A cysteine of the classic heme-attachment motif sits in a largely helical site on the target, cytochrome c from Hyphomicrobiales. The binder is a nanobody, numbered sequentially rather than by an antibody scheme. All structures and binding outcomes here are computed, and none has been measured.

Target sequence: MKRTVFVASLLALGVTAAIAQSDVVEQRQDLMKQMGAQTRPIGGMLRGQEPFDLAKVQAGLKVFADNSQKAATLFPENTKGVGDTEALPSIWENKPKFDTAMSKFNQDAKTALASIKDEASFKAEMPKVMQNCGACHNDFRKKS

Starting nanobody: EVQLVESGGGLVQAGGSLRLSCVASGIDYTLFWMAWYRQPPGNERDWVATILLDLANYADSVKGRFTVSRDNAKNTLYLQMNSLEPEDTATYYCWDFWDEIWGQGTLVTVSS

Predicted structure:
Amino acid sequence: MKRTVFVASLLALGVTAAIAQSDVVEQRQDLMKQMGAQTRPIGGMLRGQEPFDLAKVQAGLKVFADNSQKAATLFPENTKGVGDTEALPSIWENKPKFDTAMSKFNQDAKTALASIKDEASFKAEMPKVMQNCGACHNDFRKKS
Amino acid sequence: EVQLVESGGGLVQAGGSLRLSCVASGIDYTLFWMAWYRQPPGNERDWVATILLDLANYADSVKGRFTVSRDNAKNTLYLQMNSLEPEDTATYYCWDFWDEIWGQGTLVTVSS
């Protein structure tokens, strides 16, 4: 009983550690994909191709706030270069700058979620949130 | 097909001014999220300015000297460059964030 449990626990820890590294990379990619999916309807509203929809804006901002907060913890050093990723080494080479950019994005998303109530406030405030996407990608994502 | 065409580059003395234009051609669309980049000779492209709707941001090296603007009726993005320095010598490109396309570039040479 005790030896069998101890051996199973050691194997489970080893498998869990390997799954945790792969899971971290998949998790951050999924979080980024979810945020990217929100940019299309928001951009469509900003450029006048879609009618303003406050519920969609609020849902997108919640995704930005929640996912930026979670993703900020999913770039540990041992995931640098792991998997097929667009993430540049500069994330880990200048981690304080990357962490500051993620925190700013999270804060701007939360501020916009509280302040956007109608189309006028959307057009005034959403650009501040959206500019974070371009700024972060310029420094930390492969550009084609 | 949508294309971005820059113009207005040339040779100018230090302290001078130029205005660059970037004209979008093809099917009409709103220029809402655009940027200017520049590539000094032998170097990487550097970010210069971004405009998203009416929100403009600038690189520290050009802040106060350069102004980005657009005229949506003409589908044209502008970069007004004042107080030019030799370090501003570069090929200047416009970029459309939404469609992810580059212009062809226009060369600015600032002589001392």
């Amino acid at each position: 009983m005790k030896r069998t449990v101890f051996v199973a626990s050691l194997l489970a820890l080893g498998v869990t550690a390997a799954i945790a590294q792969s899971d971290v990379v998949e998790q951050r990619q999924d979080l980024m994909k979810q945020m990217g999916a929100q940019t299309r309807p928001i951009g469509g509203m900003l450029r006048g191709q879609e009618p303003f929809d406050l519920a969609k804006v609020q849902a997108g901002l919640k995704v930005f706030a929640d996912n930026s907060q979670k993703a900020a913890t999913l770039f540990p050093e041992n995931t640098k270069g792991v998997g097929d990723t667009e993430a540049l080494p500069s994330i880990w080479e200048n981690k304080p700058k990357f962490d500051t950019a993620m925190s700013k994005f999270n804060q701007d998303a939360k501020t916009a979620l509280a302040s956007i109530k109608d189309e006028a406030s959307f057009k005034a405030e959403m650009p501040k949130v959206m500019q974070n996407c371009g700024a972060c990608h310029n420094d930390f994502r492969k550009k084609s | 097909e949508v294309q971005l065409v820059e113009s207005g580059g040339g040779l100018v003395q230090a302290g001078g001014s130029l205005r660059l234009s970037c004209v979008a051609s093809g099917i009409d669309y709103t220029l809402f999220w655009m940027a200017w980049y520049r590539q000094p000779p032998g170097n990487e492209r550097d970010w210069v300015a971004t405009i998203l709707l009416d929100l403009a941001n600038y690189a520290d090296s050009v802040k106060g000297r350069f102004t980005v603007s657009r005229d949506n009726a003409k589908n044209t993005l502008y970069l007004q460059m004042n107080s030019l320095e030799p370090e501003d010598t570069a090929t200047y490109y416009c970029w459309d964030f939404w469609d992810e396309i580059w212009g062809q570039g226009t060369l600015v040479t600032v002589s001392s």

What happens when the nanobody's phenylalanine 97, in CDR3, is changed to tryptophan? The substitution is predicted to stabilize the complex, and this mutant becomes the running best. Both rings rest on the target's Gly134. Glycine has no side chain, so the broader indole may cover more of the exposed helix backbone.

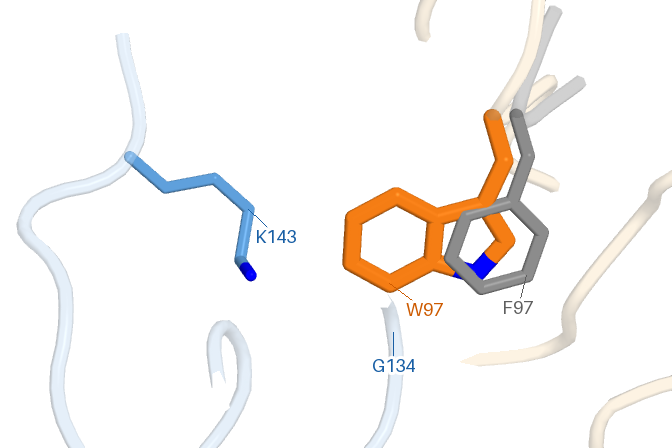
Phenylalanine 97 to tryptophan near the target's Gly134 and Lys143, with the old side chain gray, the new one orange and target residues blue. Throughout, dashed lines are the polar contacts of just the one model drawn; the text counts only contacts that most of the models share.

What about the neighboring substitution, tryptophan 98 to phenylalanine? Predicted stability is essentially unchanged, so Trp98 stays. The smaller ring keeps the target's Arg40, Gly43 and Arg47 but leaves Thr39. A backbone hydrogen bond to Arg40 and a salt bridge from the binder's Asp99 to Arg47 appear, perhaps compensating.

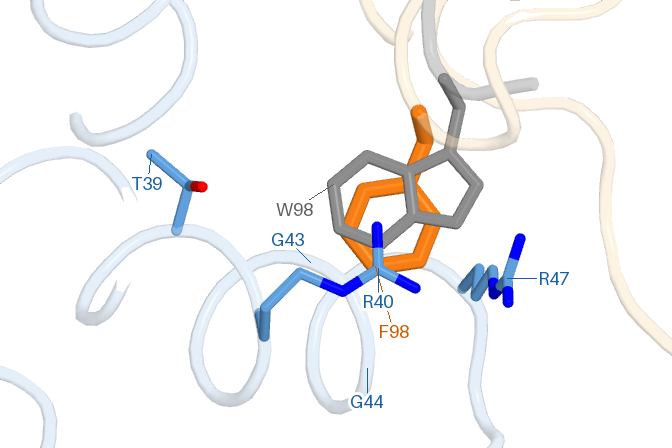
Tryptophan 98 to phenylalanine, with the target's Thr39, Arg40, Gly43 and Arg47.

How does a mutant with tryptophan 33 to phenylalanine in CDR1 and tryptophan 97 to histidine fare? It is predicted to destabilize the complex greatly, leaving no reliable pose. Trp33 lay against the target's Met130 and Cys133, and Trp97 against Gly134. Smaller rings may cover this nonpolar patch poorly, though either substitution could be responsible.

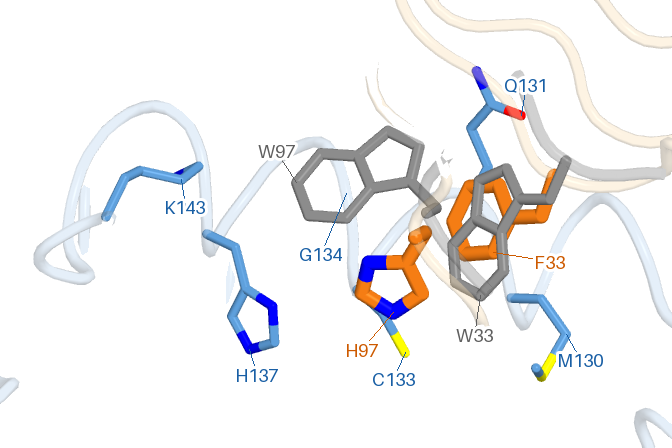
Tryptophan 33 to phenylalanine and tryptophan 97 to histidine, near the target's Met130, Cys133 and Gly134.

What follows from phenylalanine 32 to methionine in CDR1, with leucine 53 to tryptophan in CDR2? Severe destabilization is predicted, and the nanobody cannot be placed with confidence. Phe32 and Leu53 flanked the target's Leu46, with Phe32 also reaching Arg47. The indole may be too bulky here, but its effect cannot be separated from the methionine's.

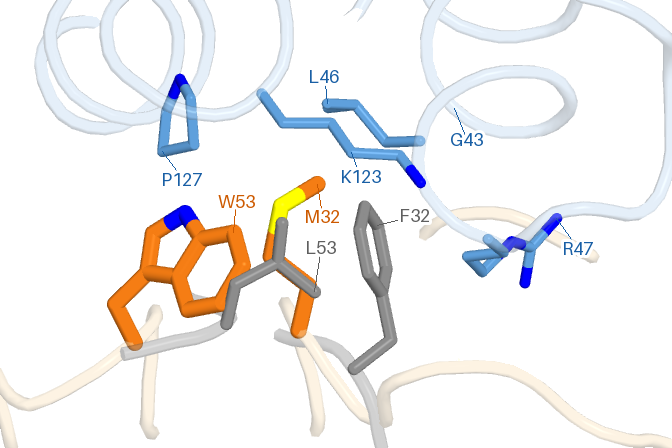
Phenylalanine 32 to methionine and leucine 53 to tryptophan, around the target's Leu46, Arg47 and Pro127.

Suppose the substitutions are leucine 52 to valine in CDR2 and tryptophan 98 to tyrosine? This mutant is predicted to stabilize the complex greatly and becomes the running best. Val52 keeps the target's Pro127, Met130 and Gln131. Tyr98 makes the same contacts as phenylalanine did, plus a hydrogen bond to the backbone of the target's Arg40. The binder's Thr30 also gains a backbone-to-backbone bond with Arg47. The tyrosine hydroxyl plausibly helps, although the valine may contribute too.

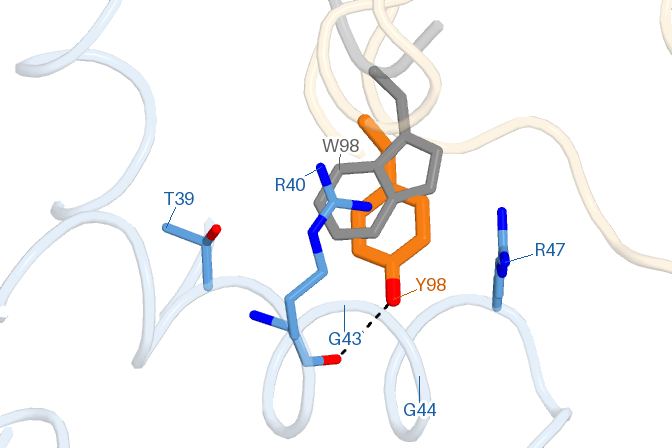
Tryptophan 98 to tyrosine, with the target's Arg40, Gly43, Gly44 and Arg47.

What is the effect of leucine 55 to methionine in CDR2, with tyrosine 98 to proline? The pair is predicted to destabilize the complex sharply, and no dependable pose emerges. Leu55 touched the target's Pro127, Lys128 and Gln131. Proline lacks the aromatic ring and hydroxyl that Tyr98 presented to the target's Arg40, making it the likelier cause.

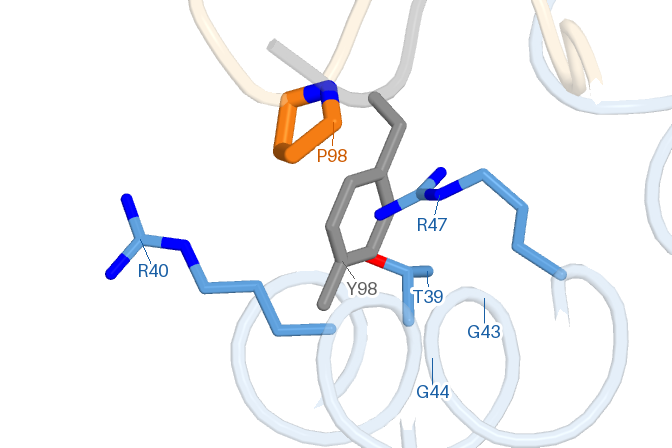
Tyrosine 98 to proline, near the target's Arg40, Gly43 and Arg47.

How about threonine 30 to isoleucine in CDR1, with asparagine 57 to proline in CDR2? The prediction is a far less stable complex of uncertain geometry. Thr30 bonded to the backbone of the target's Arg47, and Asn57 rested on Gln131. Proline removes a backbone hydrogen-bond donor and might distort CDR2, while isoleucine adds nonpolar bulk beside a charge.

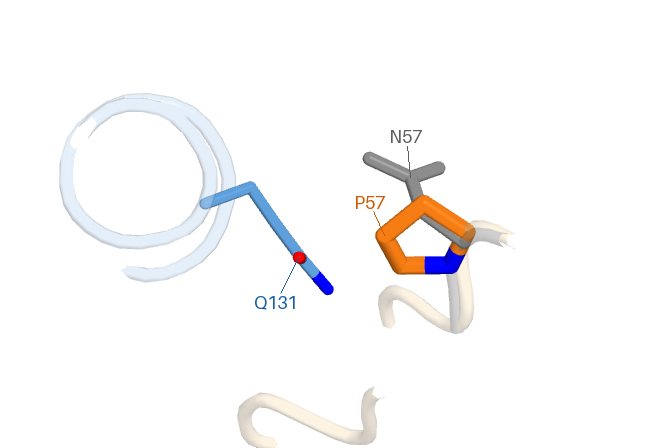
Asparagine 57 to proline beside the target's Gln131, with the mutant laid onto the earlier design's pose.

What if the same positions change from threonine 30 to aspartate and from asparagine 57 to glutamate? These substitutions are predicted to stabilize the complex, and both enter the running best. Asp30 still meets the target's Arg47, and Glu57 still meets Gln131, so the contacts do not explain the gain. Added negative charge may suit a site rich in arginine and lysine.

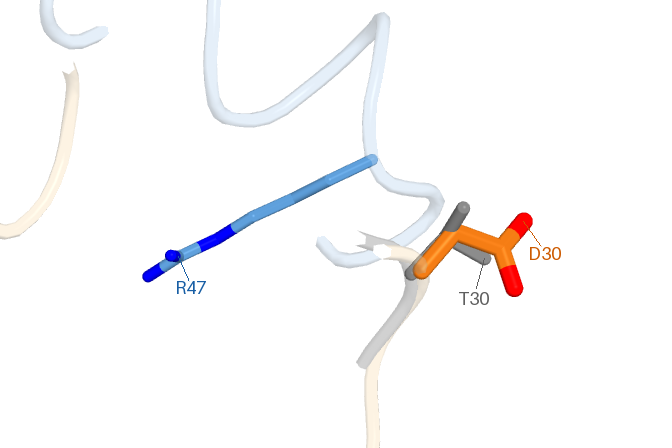
Threonine 30 to aspartate beside the target's Arg47.

Where does valine 52 to phenylalanine, with leucine 53 to arginine, lead? The complex is predicted to be heavily destabilized, with no trustworthy pose. Val52 sat among the target's Pro127, Met130 and Gln131, while Leu53 had come to rest on Lys123 and Pro127. The ring may crowd its neighbors, and the arginine may repel that lysine.

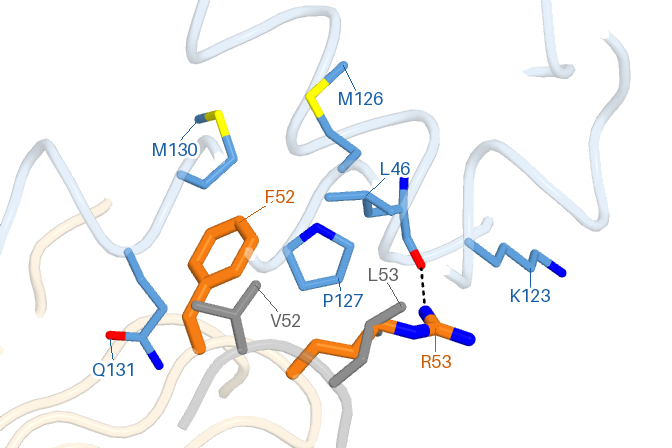
Valine 52 to phenylalanine and leucine 53 to arginine, near the target's Lys123, Pro127, Met130 and Gln131.

What comes of phenylalanine 32 to isoleucine, with threonine 50 to serine in CDR2? The mutant is predicted to destabilize the complex. Ile32 keeps the target's Leu46 and Arg47 but loses Gly43. Ser50 only grazes the target's Gln131, where threonine packed and made a backbone hydrogen bond. The binder's Asp30 also loses its bond to Arg47.

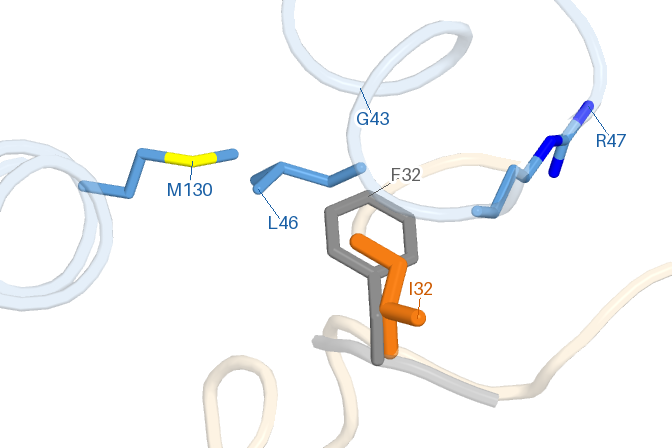
Phenylalanine 32 to isoleucine, with the target's Gly43, Leu46 and Arg47.

And threonine 50 to proline, with tryptophan 97 to phenylalanine? Predicted stability holds about level, and the running best stands. Pro50 preserves threonine's contacts with the target's Gln131, and Phe97 still covers Gly134. The binder's Asp30 and Asp99 lose their bonds to Arg47, while framework residues Asp46 and Trp47 replace Tyr37 in bonding to the target's Asn138. These shifts may cancel out.

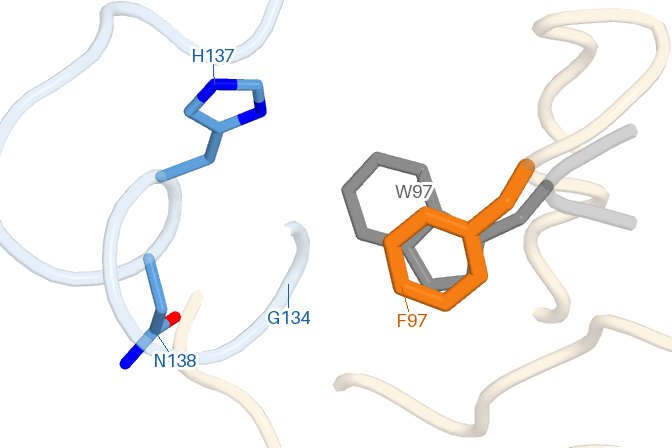
Tryptophan 97 to phenylalanine, near the target's Gly134, His137 and Asn138.

What does phenylalanine 32 to valine do alone? It is predicted neither to stabilize nor to destabilize the complex appreciably, so Phe32 remains. Like isoleucine, valine holds the target's Leu46 and Arg47 without Gly43, and the binder's Tyr98 now packs against Gly44. A ring seems dispensable here, which casts suspicion on Ser50 in the earlier pair.

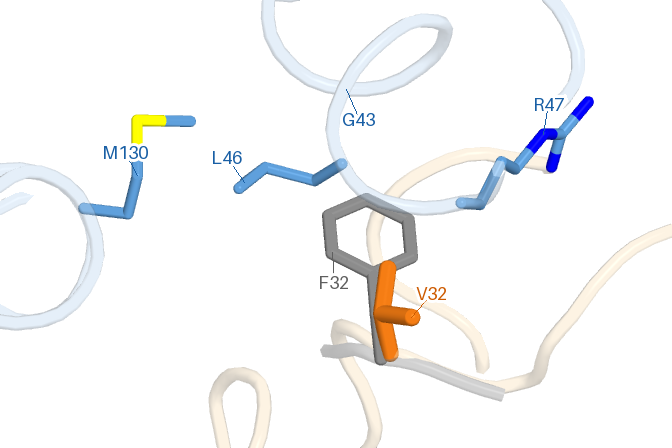
Phenylalanine 32 to valine, with the target's Gly43, Leu46 and Arg47.

How does the complex respond to leucine 53 to tyrosine, with tyrosine 98 to tryptophan? It is predicted to be destabilized. Tyr53 keeps the target's Lys123 and Pro127. Trp98 regains the target's Thr39 but forfeits hydrogen bonds to Arg40 and Gly44, and the binder's Asp30 and Asp99 lose their bonds to Arg47. New framework contacts with the target's Lys143 apparently fail to compensate.

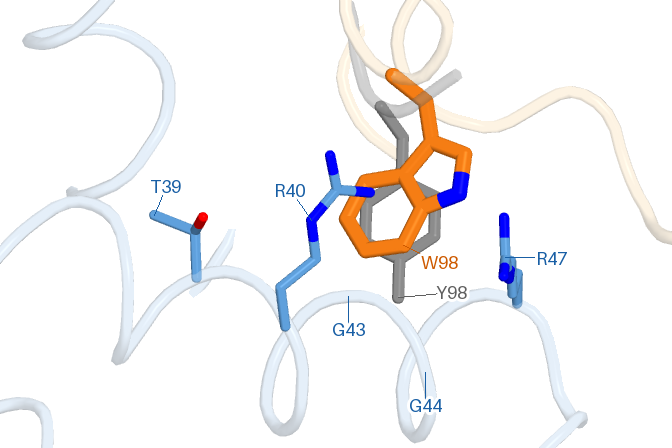
Tyrosine 98 to tryptophan, with the target's Thr39, Arg40, Gly44 and Arg47.

What results from valine 52 to tryptophan, with leucine 53 to glutamine? A major destabilization is predicted, without a credible pose. Both original side chains pressed on the target's Pro127. The indole may overfill valine's space, and glutamine offers the proline ring less nonpolar surface.

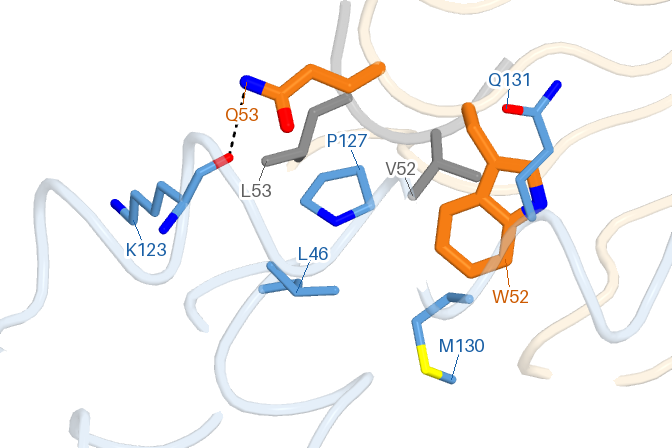
Valine 52 to tryptophan and leucine 53 to glutamine, near the target's Lys123, Pro127 and Met130.

What about leucine 55 to lysine, with aspartate 99 to serine in CDR3? This mutant is predicted to destabilize the complex drastically, leaving its arrangement unresolved. Leu55 lay against the target's Pro127 and Lys128, so lysine could bring like charges together. Serine cannot form Asp99's salt bridge with the target's Arg47. Either change could be costly.

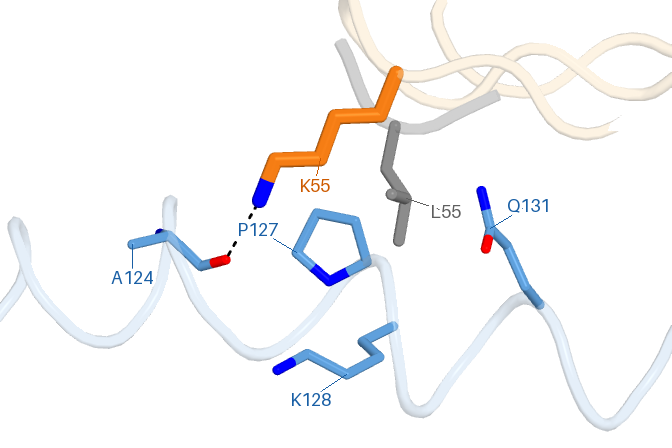
Leucine 55 to lysine, near the target's Pro127, Lys128 and Gln131.

What happens with isoleucine 51 to asparagine in CDR2 and glutamate 57 to asparagine? Predicted stability falls steeply. Asn51 loses isoleucine's faint contact with the target's Gln131, and Asn57 only brushes it. The binder's Thr50 lets go of Gln131, and Asp30 loses its bond to Arg47. Since earlier designs tolerated Asn57, Ile51 may be needed to support the loop.

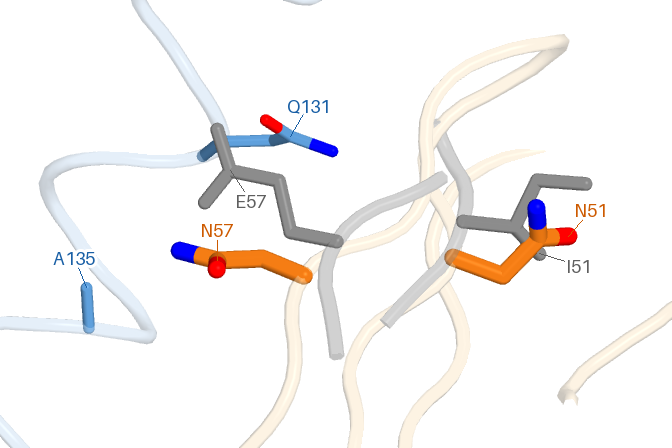
Isoleucine 51 to asparagine and glutamate 57 to asparagine, near the target's Gln131 and Ala135.

The best design overall carries Asp30, Val52, Glu57, Trp97 and Tyr98. It has a confidently modelled interface and is predicted to form a far more stable complex than the starting nanobody.

Final nanobody: EVQLVESGGGLVQAGGSLRLSCVASGIDYDLFWMAWYRQPPGNERDWVATIVLDLAEYADSVKGRFTVSRDNAKNTLYLQMNSLEPEDTATYYCWDWYDEIWGQGTLVTVSS

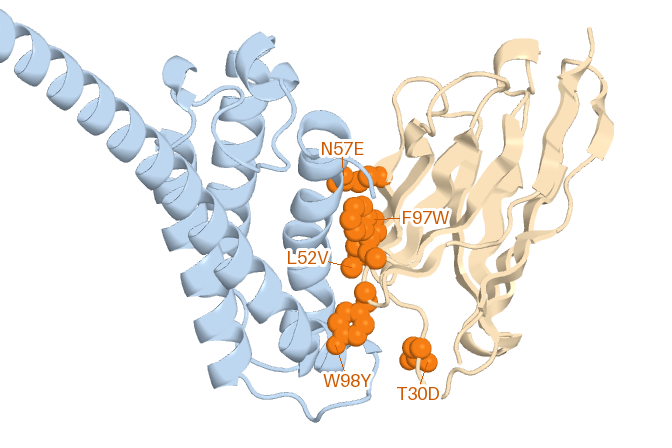
The final complex, with the target pale blue, the binder pale orange and side chains that differ from the start as orange spheres.

Against this target, the predictions favor tyrosine at binder position 98, bonding to the backbone of the target's Arg40 and Gly44, and acidic residues at 30 and 99 beside Arg47. They favor tryptophans at 33 and 97 over the target's Met130, Cys133 and Gly134, though phenylalanine at 97 holds level alongside Pro50. Binder positions 52, 53 and 55 suit aliphatic side chains around the target's Pro127, with Thr50, Ile51 and Glu57 near Gln131. Position 32 accepts phenylalanine or valine against the target's Leu46.

The features to avoid are inferred from paired substitutions: bulky rings at binder positions 52 and 53, positive charge facing the target's Lys123 or Lys128, proline at 57 or 98, and a polar residue at 51.